Fitting a nanobody to an aspartyl protease

A tyrosine, offering a broad aromatic ring and a polar tip, stands on one of the strands that form this site on an aspartyl protease from Eubacteriales. The binder is a nanobody of 122 residues.

Target sequence: MMVNLTFKHGLLYAEVELENNGKKVLISDVIVDTGAAHSIFLADYLNDLEIDIEENEELVVTYGYGGYANSSLRKRIEKISIGNIQLRDFKIDFGEIDPDERINGLLGLDFLKGAKVLIDLDELKIDMK

Starting binder sequence: QVQLVESGGGVVQAGGSLRLSCAASGSIFNILQMAWYRQAPGNVRRLVAAIYIEGDAINYEDSVRGRFTISRDNAENTVSLQMNSLKPEDTAIYYCNVAVGTDEPGTAIASWGQGTQVTVSS

A model of the two together, with the target as the first chain:
């Protein structure tokens, strides 16, 4: 079944659902980003999923233009999905993304390749291969 | 393992200052980040300030920029946070963080202090 994408401001957007500990959160304004190696969502969503702080958590440090650096917490969650396309037991990052608050997450190649998706840029749809 | 000893929290009036300090010991080879995070009631733990050891980068949360200064002492593996012009919004549990790199570039294992309460009253 194909899932519709939204094209706005020069980017592709989708709604993504995260599930953990029997809790679900539906996240809008997630960029579908084939240029991102890893998926990342705002740290605020850790609350919605009731994910506790644990010792020895993975942290990812990224460097940007102009010497800017940032870090995020990498967490394993039970399920990530876009429509009926889903992956289980999946590591995603939680951290800061865009200070203008219009972007709630990036859905990266880790999900897109893992779920074996096809992206139709003419129809603005995403489906399983 | 990594062990973190935090100090310096407390109660202060708005406009006041506090200095947090944290000493790291144990398995601390290849540190990628020394940082302070904070957790306000009802919220997730968020970055306040970080020193990224490779490249000498320092990052501050926008709301503390110009008021807080993070610094480190390489010889003693300590990280400090000087907090000036404190506001009630700064009230939180502050956590020291040290992240030690793994074999995967850019990836680290985070260690956390027990947390120290900072309360800013109006």
């Amino acid at each position: 079944m194909m899932v519709n994408l939204t094209f706005k401001h020069g980017l592709l957007y989708a709604e993504v659902e995260l599930e953990n500990n029997g809790k679900k959160v539906l996240i809008s304004d997630v960029i579908v980003d084939t240029g991102a190696a890893h998926s990342i969502f705002l740290a605020d969503y850790l609350n919605d999923l009731e994910i506790d702080i644990e010792e020895n958590e993975e942290l990812v440090v990224t460097y940007g233009y102009g010497g800017y650096a940032n870090s995020s917490l990498r967490k394993r969650i039970e399920k990530i999905s876009i429509g009926n396309i889903q992956l289980r037991d999946f590591k995603i990052d939680f951290g800061e993304i865009d200070p203008d608050e219009r972007i709630n997450g990036l859905l990266g190649l880790d999900f897109l390749k893992g779920a074996k998706v096809l992206i139709d840029l003419d129809e603005l749809k995403i489906d399983m291969k | 393992q990594v062990q973190l000893v935090e100090s310096g929290g407390g109660v202060v009036q708005a406009g006041g200052s506090l200095r947090l300090s944290c000493a790291a010991s144990g398995s601390i080879f290849n540190i990628l980040q020394m940082a302070w995070y904070r957790q306000a009631p009802g919220n997730v733990r968020r970055l306040v300030a970080a020193i990224y050891i490779e490249g000498d980068a320092i990052n501050y949360e926008d709301s503390v920029r110009g008021r807080f200064t993070i610094s480190r002492d390489n010889a003693e593996n300590t990280v400090s946070l000087q907090m000036n012009s404190l506001k009630p919004e700064d009230t939180a549990i502050y956590y020291c963080n040290v992240a030690v790199g793994t074999d995967e570039p850019g990836t680290a294992i985070a260690s956390w202090g027990q947390g120290t309460q900072v309360t800013v009253s109006s």

Every structure and every effect on binding here is computed, not measured. Residues are numbered sequentially along each chain, not by an antibody scheme.

In the starting model, the binder's CDR2 loop meets that tyrosine, Tyr63, while CDR3 pairs its backbone with the target strand from Asn56 to Val61. Each candidate adds binder mutations to the current lead, initially the starting design, and is compared with it.

Do Tyr52→Leu and Asn59→Leu make the binder stickier? In CDR2, Tyr52 lies against target Val61, Tyr63, Ala69, Asn70 and Ser71 and hydrogen-bonds to Ser71. Asn59 hydrogen-bonds to target Tyr68 and the Ala69 backbone.

Prediction: No, far less sticky. The binder cannot be placed reliably. Leucine lacks both a ring and polar groups, so either loss could be responsible.

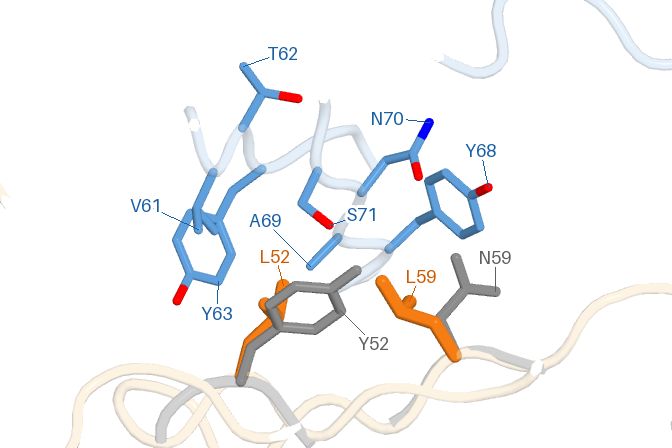
Tyr52→Leu and Asn59→Leu laid onto the earlier pose, with old side chains gray, new ones orange and target residues, including Tyr63, Tyr68 and Ser71, blue. Only one of the repeated predictions is pictured each time, with dashes for its possible hydrogen bonds; a bond that most other predictions lack is treated as absent in the text.

Is the candidate with Tyr52→Val and Ala110→Val an improvement? Tyr52 covers the patch around target Tyr63. In CDR3, Ala110 touches target Glu57 and Leu59 and pairs with the backbone of Asn56 and Glu57.

Prediction: No, a large step backward, with no trustworthy pose. Valine may be too short to replace the ring, too bulky to replace the alanine, or both.

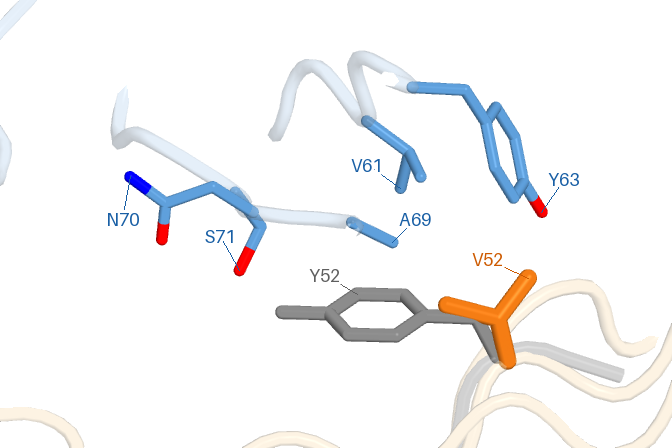
Tyr52→Val laid onto the earlier pose, beside target Val61, Tyr63 and Ser71.

Would dropping Asn59→Asp with Ala99→Glu mean missing a better binder? Asn59 bonds to target Tyr68 and Ala69, while Ala99 in CDR3 only grazes target Leu59.

Prediction: No, binding declines steeply, and the binder's position becomes uncertain. Aspartate cannot donate a hydrogen bond as the amide can, and glutamate may bury a charge beside a hydrophobic leucine.

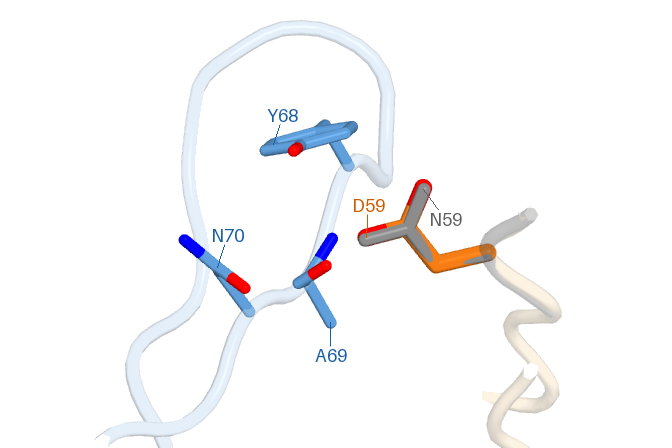
Asn59→Asp laid onto the earlier pose, near target Tyr68, Ala69 and Asn70.

Do Gly106→Trp and Ala110→Asn leave the target bound more firmly? Both CDR3 residues make backbone hydrogen bonds, Gly106 with target Val61 and Ala110 with target Asn56 and Glu57.

Prediction: No, far less firmly. No dependable complex emerges, perhaps because larger side chains keep the paired strands apart.

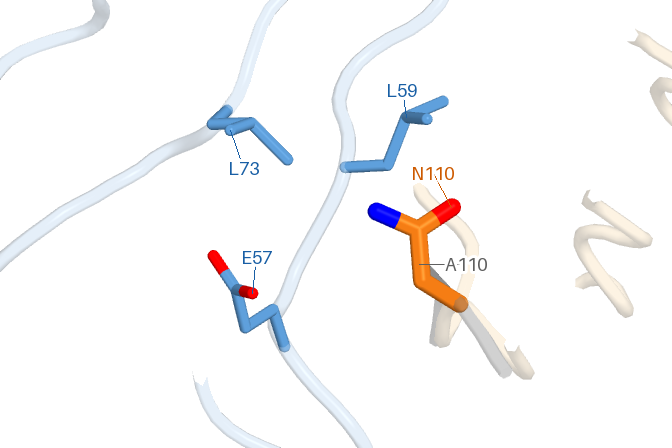
Ala110→Asn with target Glu57, Leu59 and Leu73.

Do Ala57→Ile and Thr107→Val make the binder stick better? Ala57 in CDR2 just reaches target Gly67 and Ala69, and Thr107 in CDR3 rests on target Glu58.

Prediction: Yes, binding improves, and this candidate becomes the current lead. Ile57 sits against target Tyr63, Gly67 and Ala69, and Val107 keeps the Glu58 contact, though binder Asn59 no longer leans on target Tyr68. Isoleucine probably fills spare room and valine suits a strand, but their contributions cannot be separated.

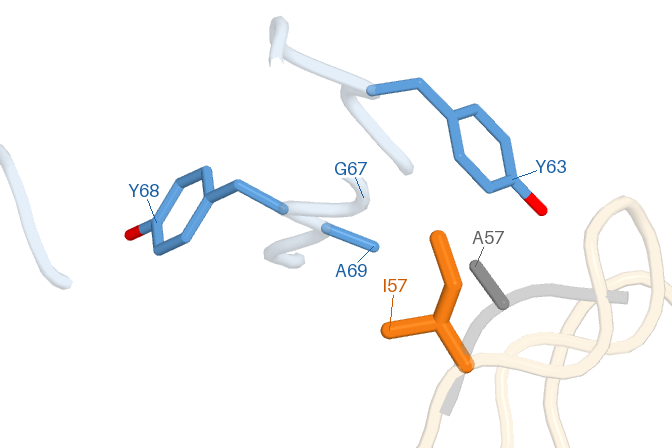
Ala57→Ile with target Tyr63, Gly67 and Ala69.

Does binding rise after Tyr52→Ala and Gly106→Ala? Tyr52 spans target Val61, Tyr63 and Ala69 through Ser71, while Gly106 pairs with target Val61.

Prediction: No, it falls sharply. Ala106 keeps the backbone bond, but Ala52 reaches only target Tyr63, which binder Glu54 stops touching. A new hydrogen bond from binder Tyr37 to target Ser71 does not compensate. The missing ring seems the likelier cause.

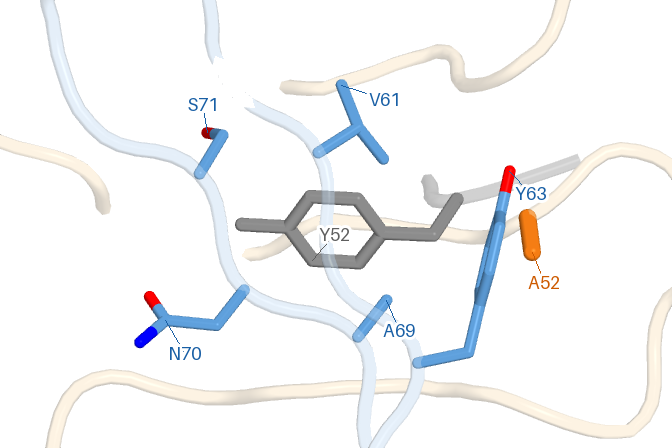
Tyr52→Ala with target Val61, Tyr63 and Ser71.

Do Leu32→Phe and Ile109→Leu make the binder stickier? Leu32 in CDR1 brushes target Val61 and Tyr63, and Ile109 in CDR3 lies against target Asn56.

Prediction: No, less sticky. Phe32 finds no lasting contact, Leu109 shifts to target Glu58, and binder Glu104 comes near that same acid. The lost contacts or charge repulsion may contribute.

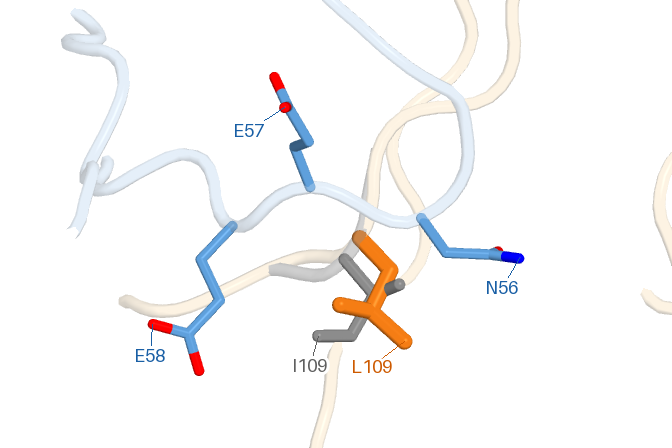
Ile109→Leu with target Asn56, Glu57 and Glu58.

Is the candidate with Tyr52→Lys and Ser111→Tyr an improvement? Tyr52 bridges target Tyr63 and Ser71, whereas Ser111 in CDR3 has no consistent partner.

Prediction: No, a large step backward. Lys52 touches target Val61 and Tyr63 but misses Ala69 through Ser71, and Tyr111 only skims target Asn56. Binder Glu54 loses its bond to target Tyr63, and binder Ile57 its contact with target Ala69. A flexible charged chain is probably a poor substitute for a flat ring.

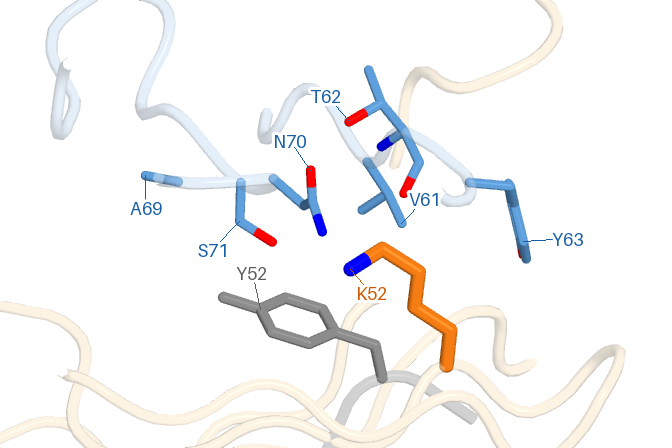
Tyr52→Lys with target Val61, Tyr63, Ala69 and Ser71.

Would dropping Gly55→Arg with Ile57→Leu mean missing a better binder? Gly55 in CDR2 makes no regular contact, while Ile57 touches target Tyr63, Gly67 and Ala69.

Prediction: Yes, this candidate is expected to bind better and becomes the current lead. Leu57 keeps the same partners, and Arg55 lies against target Tyr63 as binder Glu54 lets go of it. Binder Ala99 also settles onto target Leu59. Arginine's long chain and flat tip suit an aromatic neighbour, which may explain part of the gain.

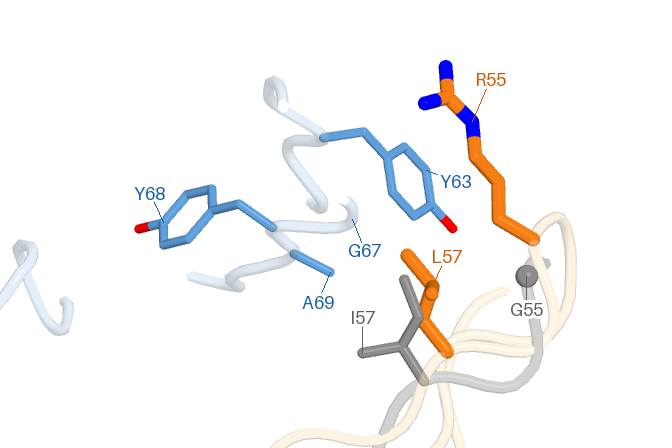
Gly55→Arg and Ile57→Leu with target Tyr63, Gly67 and Ala69.

Do Phe29→Ser and Leu57→Ile leave the target bound more firmly? Phe29 in CDR1 has no stable contact, and Leu57 covers target Tyr63, Gly67 and Ala69.

Prediction: No, about as firmly, so the current lead stays. Ile57 meets the same residues, Ser29 remains unengaged, and binder Glu54 touches target Tyr63 again. Position 57 appears to accept either hydrophobic isomer.

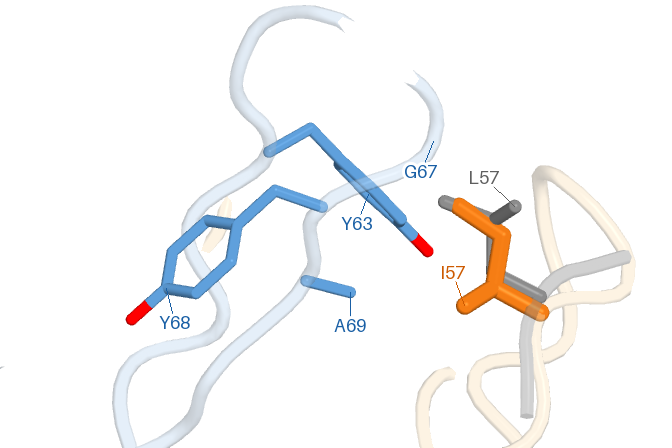
Leu57→Ile with target Tyr63, Gly67 and Ala69.

Do Tyr52→Asp and Ile109→Ser make the binder stick better? Tyr52 occupies the patch between target Val61 and Ser71, and Ile109 rests on target Asn56.

Prediction: No, binding gets much worse, and no credible pose remains. Both mutations trade a large packing surface for a small polar group, plausibly loosening both loops.

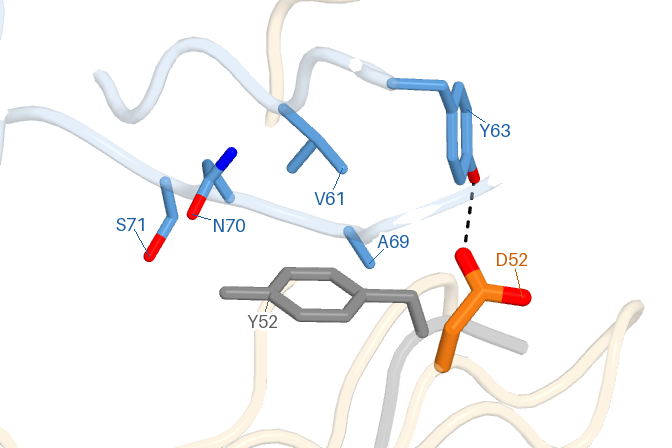
Tyr52→Asp with target Val61, Tyr63 and Ser71.

Does binding rise after Tyr52→Trp and Gly106→Thr? Tyr52 fits against target Val61, Tyr63 and Ala69 through Ser71, and Gly106 bonds to the Val61 backbone.

Prediction: No, it falls a long way, leaving the placement unreliable. Tryptophan may be too large for the patch, or branched threonine may crowd the strand pairing.

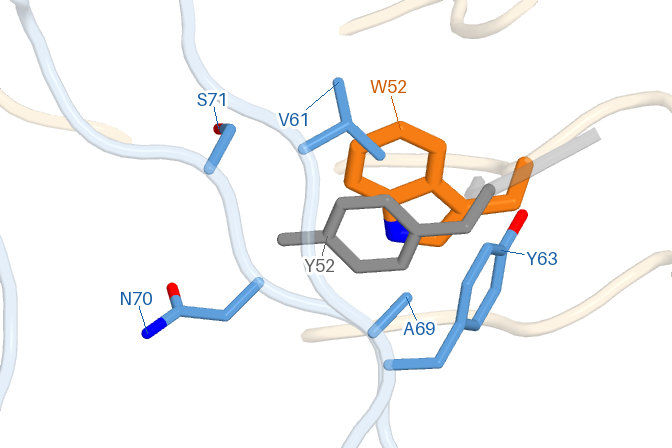
Tyr52→Trp with target Val61, Tyr63 and Ser71.

Do Tyr52→Ser and Ala110→His make the binder stickier? Tyr52 combines broad packing with hydrogen bonds to target Ser71. Ala110 touches target Leu59 and pairs with Asn56 and Glu57.

Prediction: No, far less sticky, with no convincing complex. Serine keeps a hydroxyl but lacks tyrosine's reach, and histidine probably overfills the space of a methyl group.

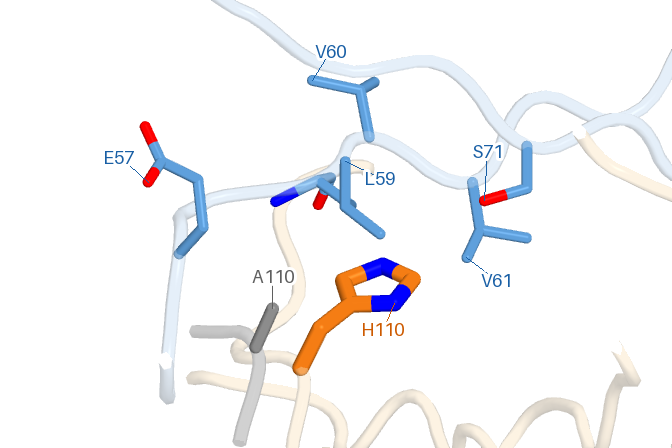
Ala110→His with target Glu57, Leu59 and Val61.

Is the candidate with Phe29→Ser and Ala108→Gly an improvement? Phe29 has no regular target partner, while Ala108 in CDR3 pairs with the backbone of target Leu59.

Prediction: Yes, an improvement, and it becomes the current lead. Gly108 keeps the backbone bond and Ser29 makes no lasting contact. Binder Glu104 gains a salt bridge to target Arg74, although it also nears target Glu58. Glycine may let CDR3 adjust, since Phe29→Ser brings no gain in its earlier pairing, but neither mutation is tested alone.

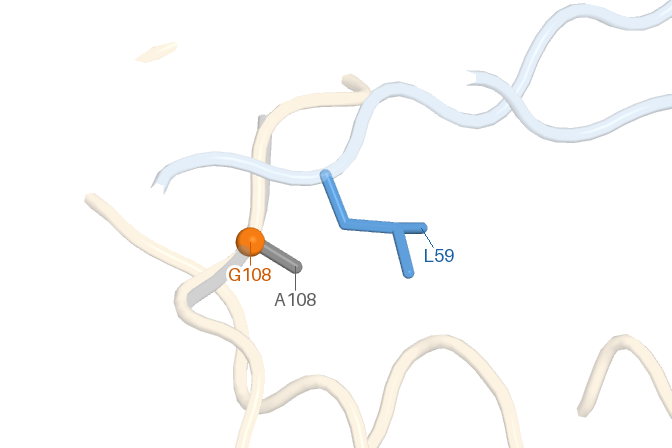
Ala108→Gly with target Leu59.

Would dropping Tyr52→Trp with Gly108→Asp mean missing a better binder? Tyr52 still spans target Tyr63 and Ser71, and Gly108 pairs with target Leu59.

Prediction: No, binding declines severely, and the pose is unresolved. A second setback with tryptophan suggests that its ring is oversized, though a charge on the paired strand could also be responsible.

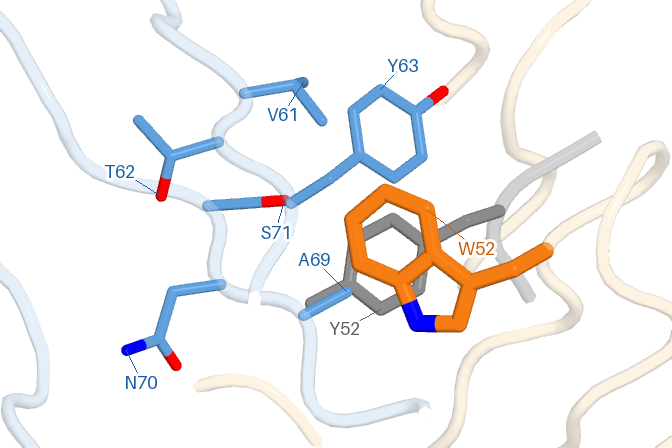
Tyr52→Trp with target Val61, Thr62, Tyr63 and Ser71.

Do Tyr52→Phe and Asn59→Arg leave the target bound more firmly? Tyr52 hydrogen-bonds to target Ser71 while covering its neighbours, and Asn59 bonds to the backbone of target Ala69.

Prediction: No, about as firmly, and the current lead stays. Phe52 keeps all the packing partners but loses the Ser71 hydrogen bonds. Arg59 retains the Ala69 bond and adds a hydrogen bond and packing with target Asn70, while binder Trp112 reaches target Leu73. The ring seems to matter more than its hydroxyl, although arginine could be masking a loss.

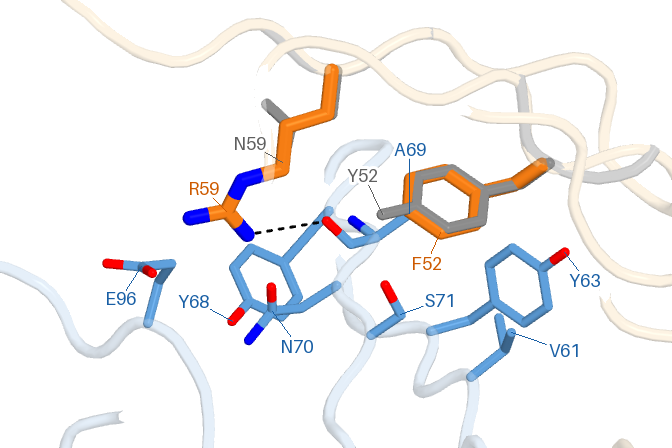
Tyr52→Phe and Asn59→Arg with target Tyr63, Ala69, Asn70 and Ser71.

The best design overall carries Phe29→Ser, Gly55→Arg, Ala57→Leu, Thr107→Val and Ala108→Gly. It is predicted to bind far better than the starting design, with a confidently modelled interface.

Final binder sequence: QVQLVESGGGVVQAGGSLRLSCAASGSISNILQMAWYRQAPGNVRRLVAAIYIERDLINYEDSVRGRFTISRDNAENTVSLQMNSLKPEDTAIYYCNVAVGTDEPGVGIASWGQGTQVTVSS

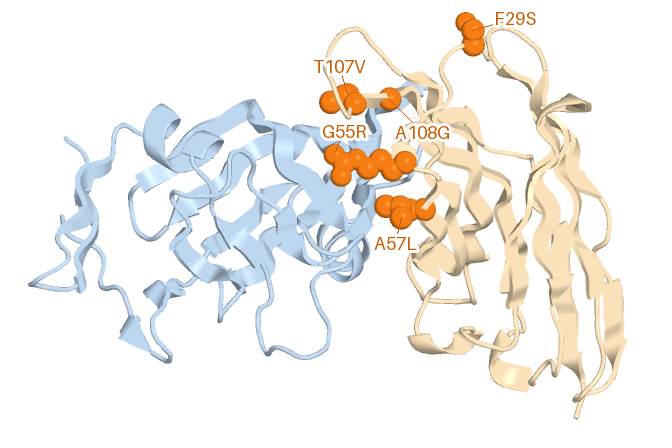
The whole final complex, with the target pale blue, the binder pale orange and side chains that differ from the start as orange spheres.

For this target, the predictions favor a single aromatic ring at binder position 52, covering target Val61, Tyr63 and Ala69 through Ser71. Tyrosine serves, as does phenylalanine alongside Arg59. Every candidate with a smaller, charged or larger residue there fares far worse, though each also carries a second mutation. Nearby, the predictions favor leucine or isoleucine at 57 and arginine at 55 against target Tyr63, and a hydrogen-bond donor at 59, not leucine or aspartate, for the target Ala69 backbone.

In CDR3, they favor backbone pairing with target Asn56 to Val61 through small residues: glycine at 106 and 108 and alanine at 110, with branched valine and isoleucine between them. Bulk at 106 or 110 and acids at 99 or 108 appear only in candidates with much weaker predicted binding and are best avoided. Around this core, the final model has binder Gln33 bonded to target Ser71, binder Trp112 against target Ile53, and salt bridges from binder Arg46 and Glu104 to target Asp44 and Arg74, respectively.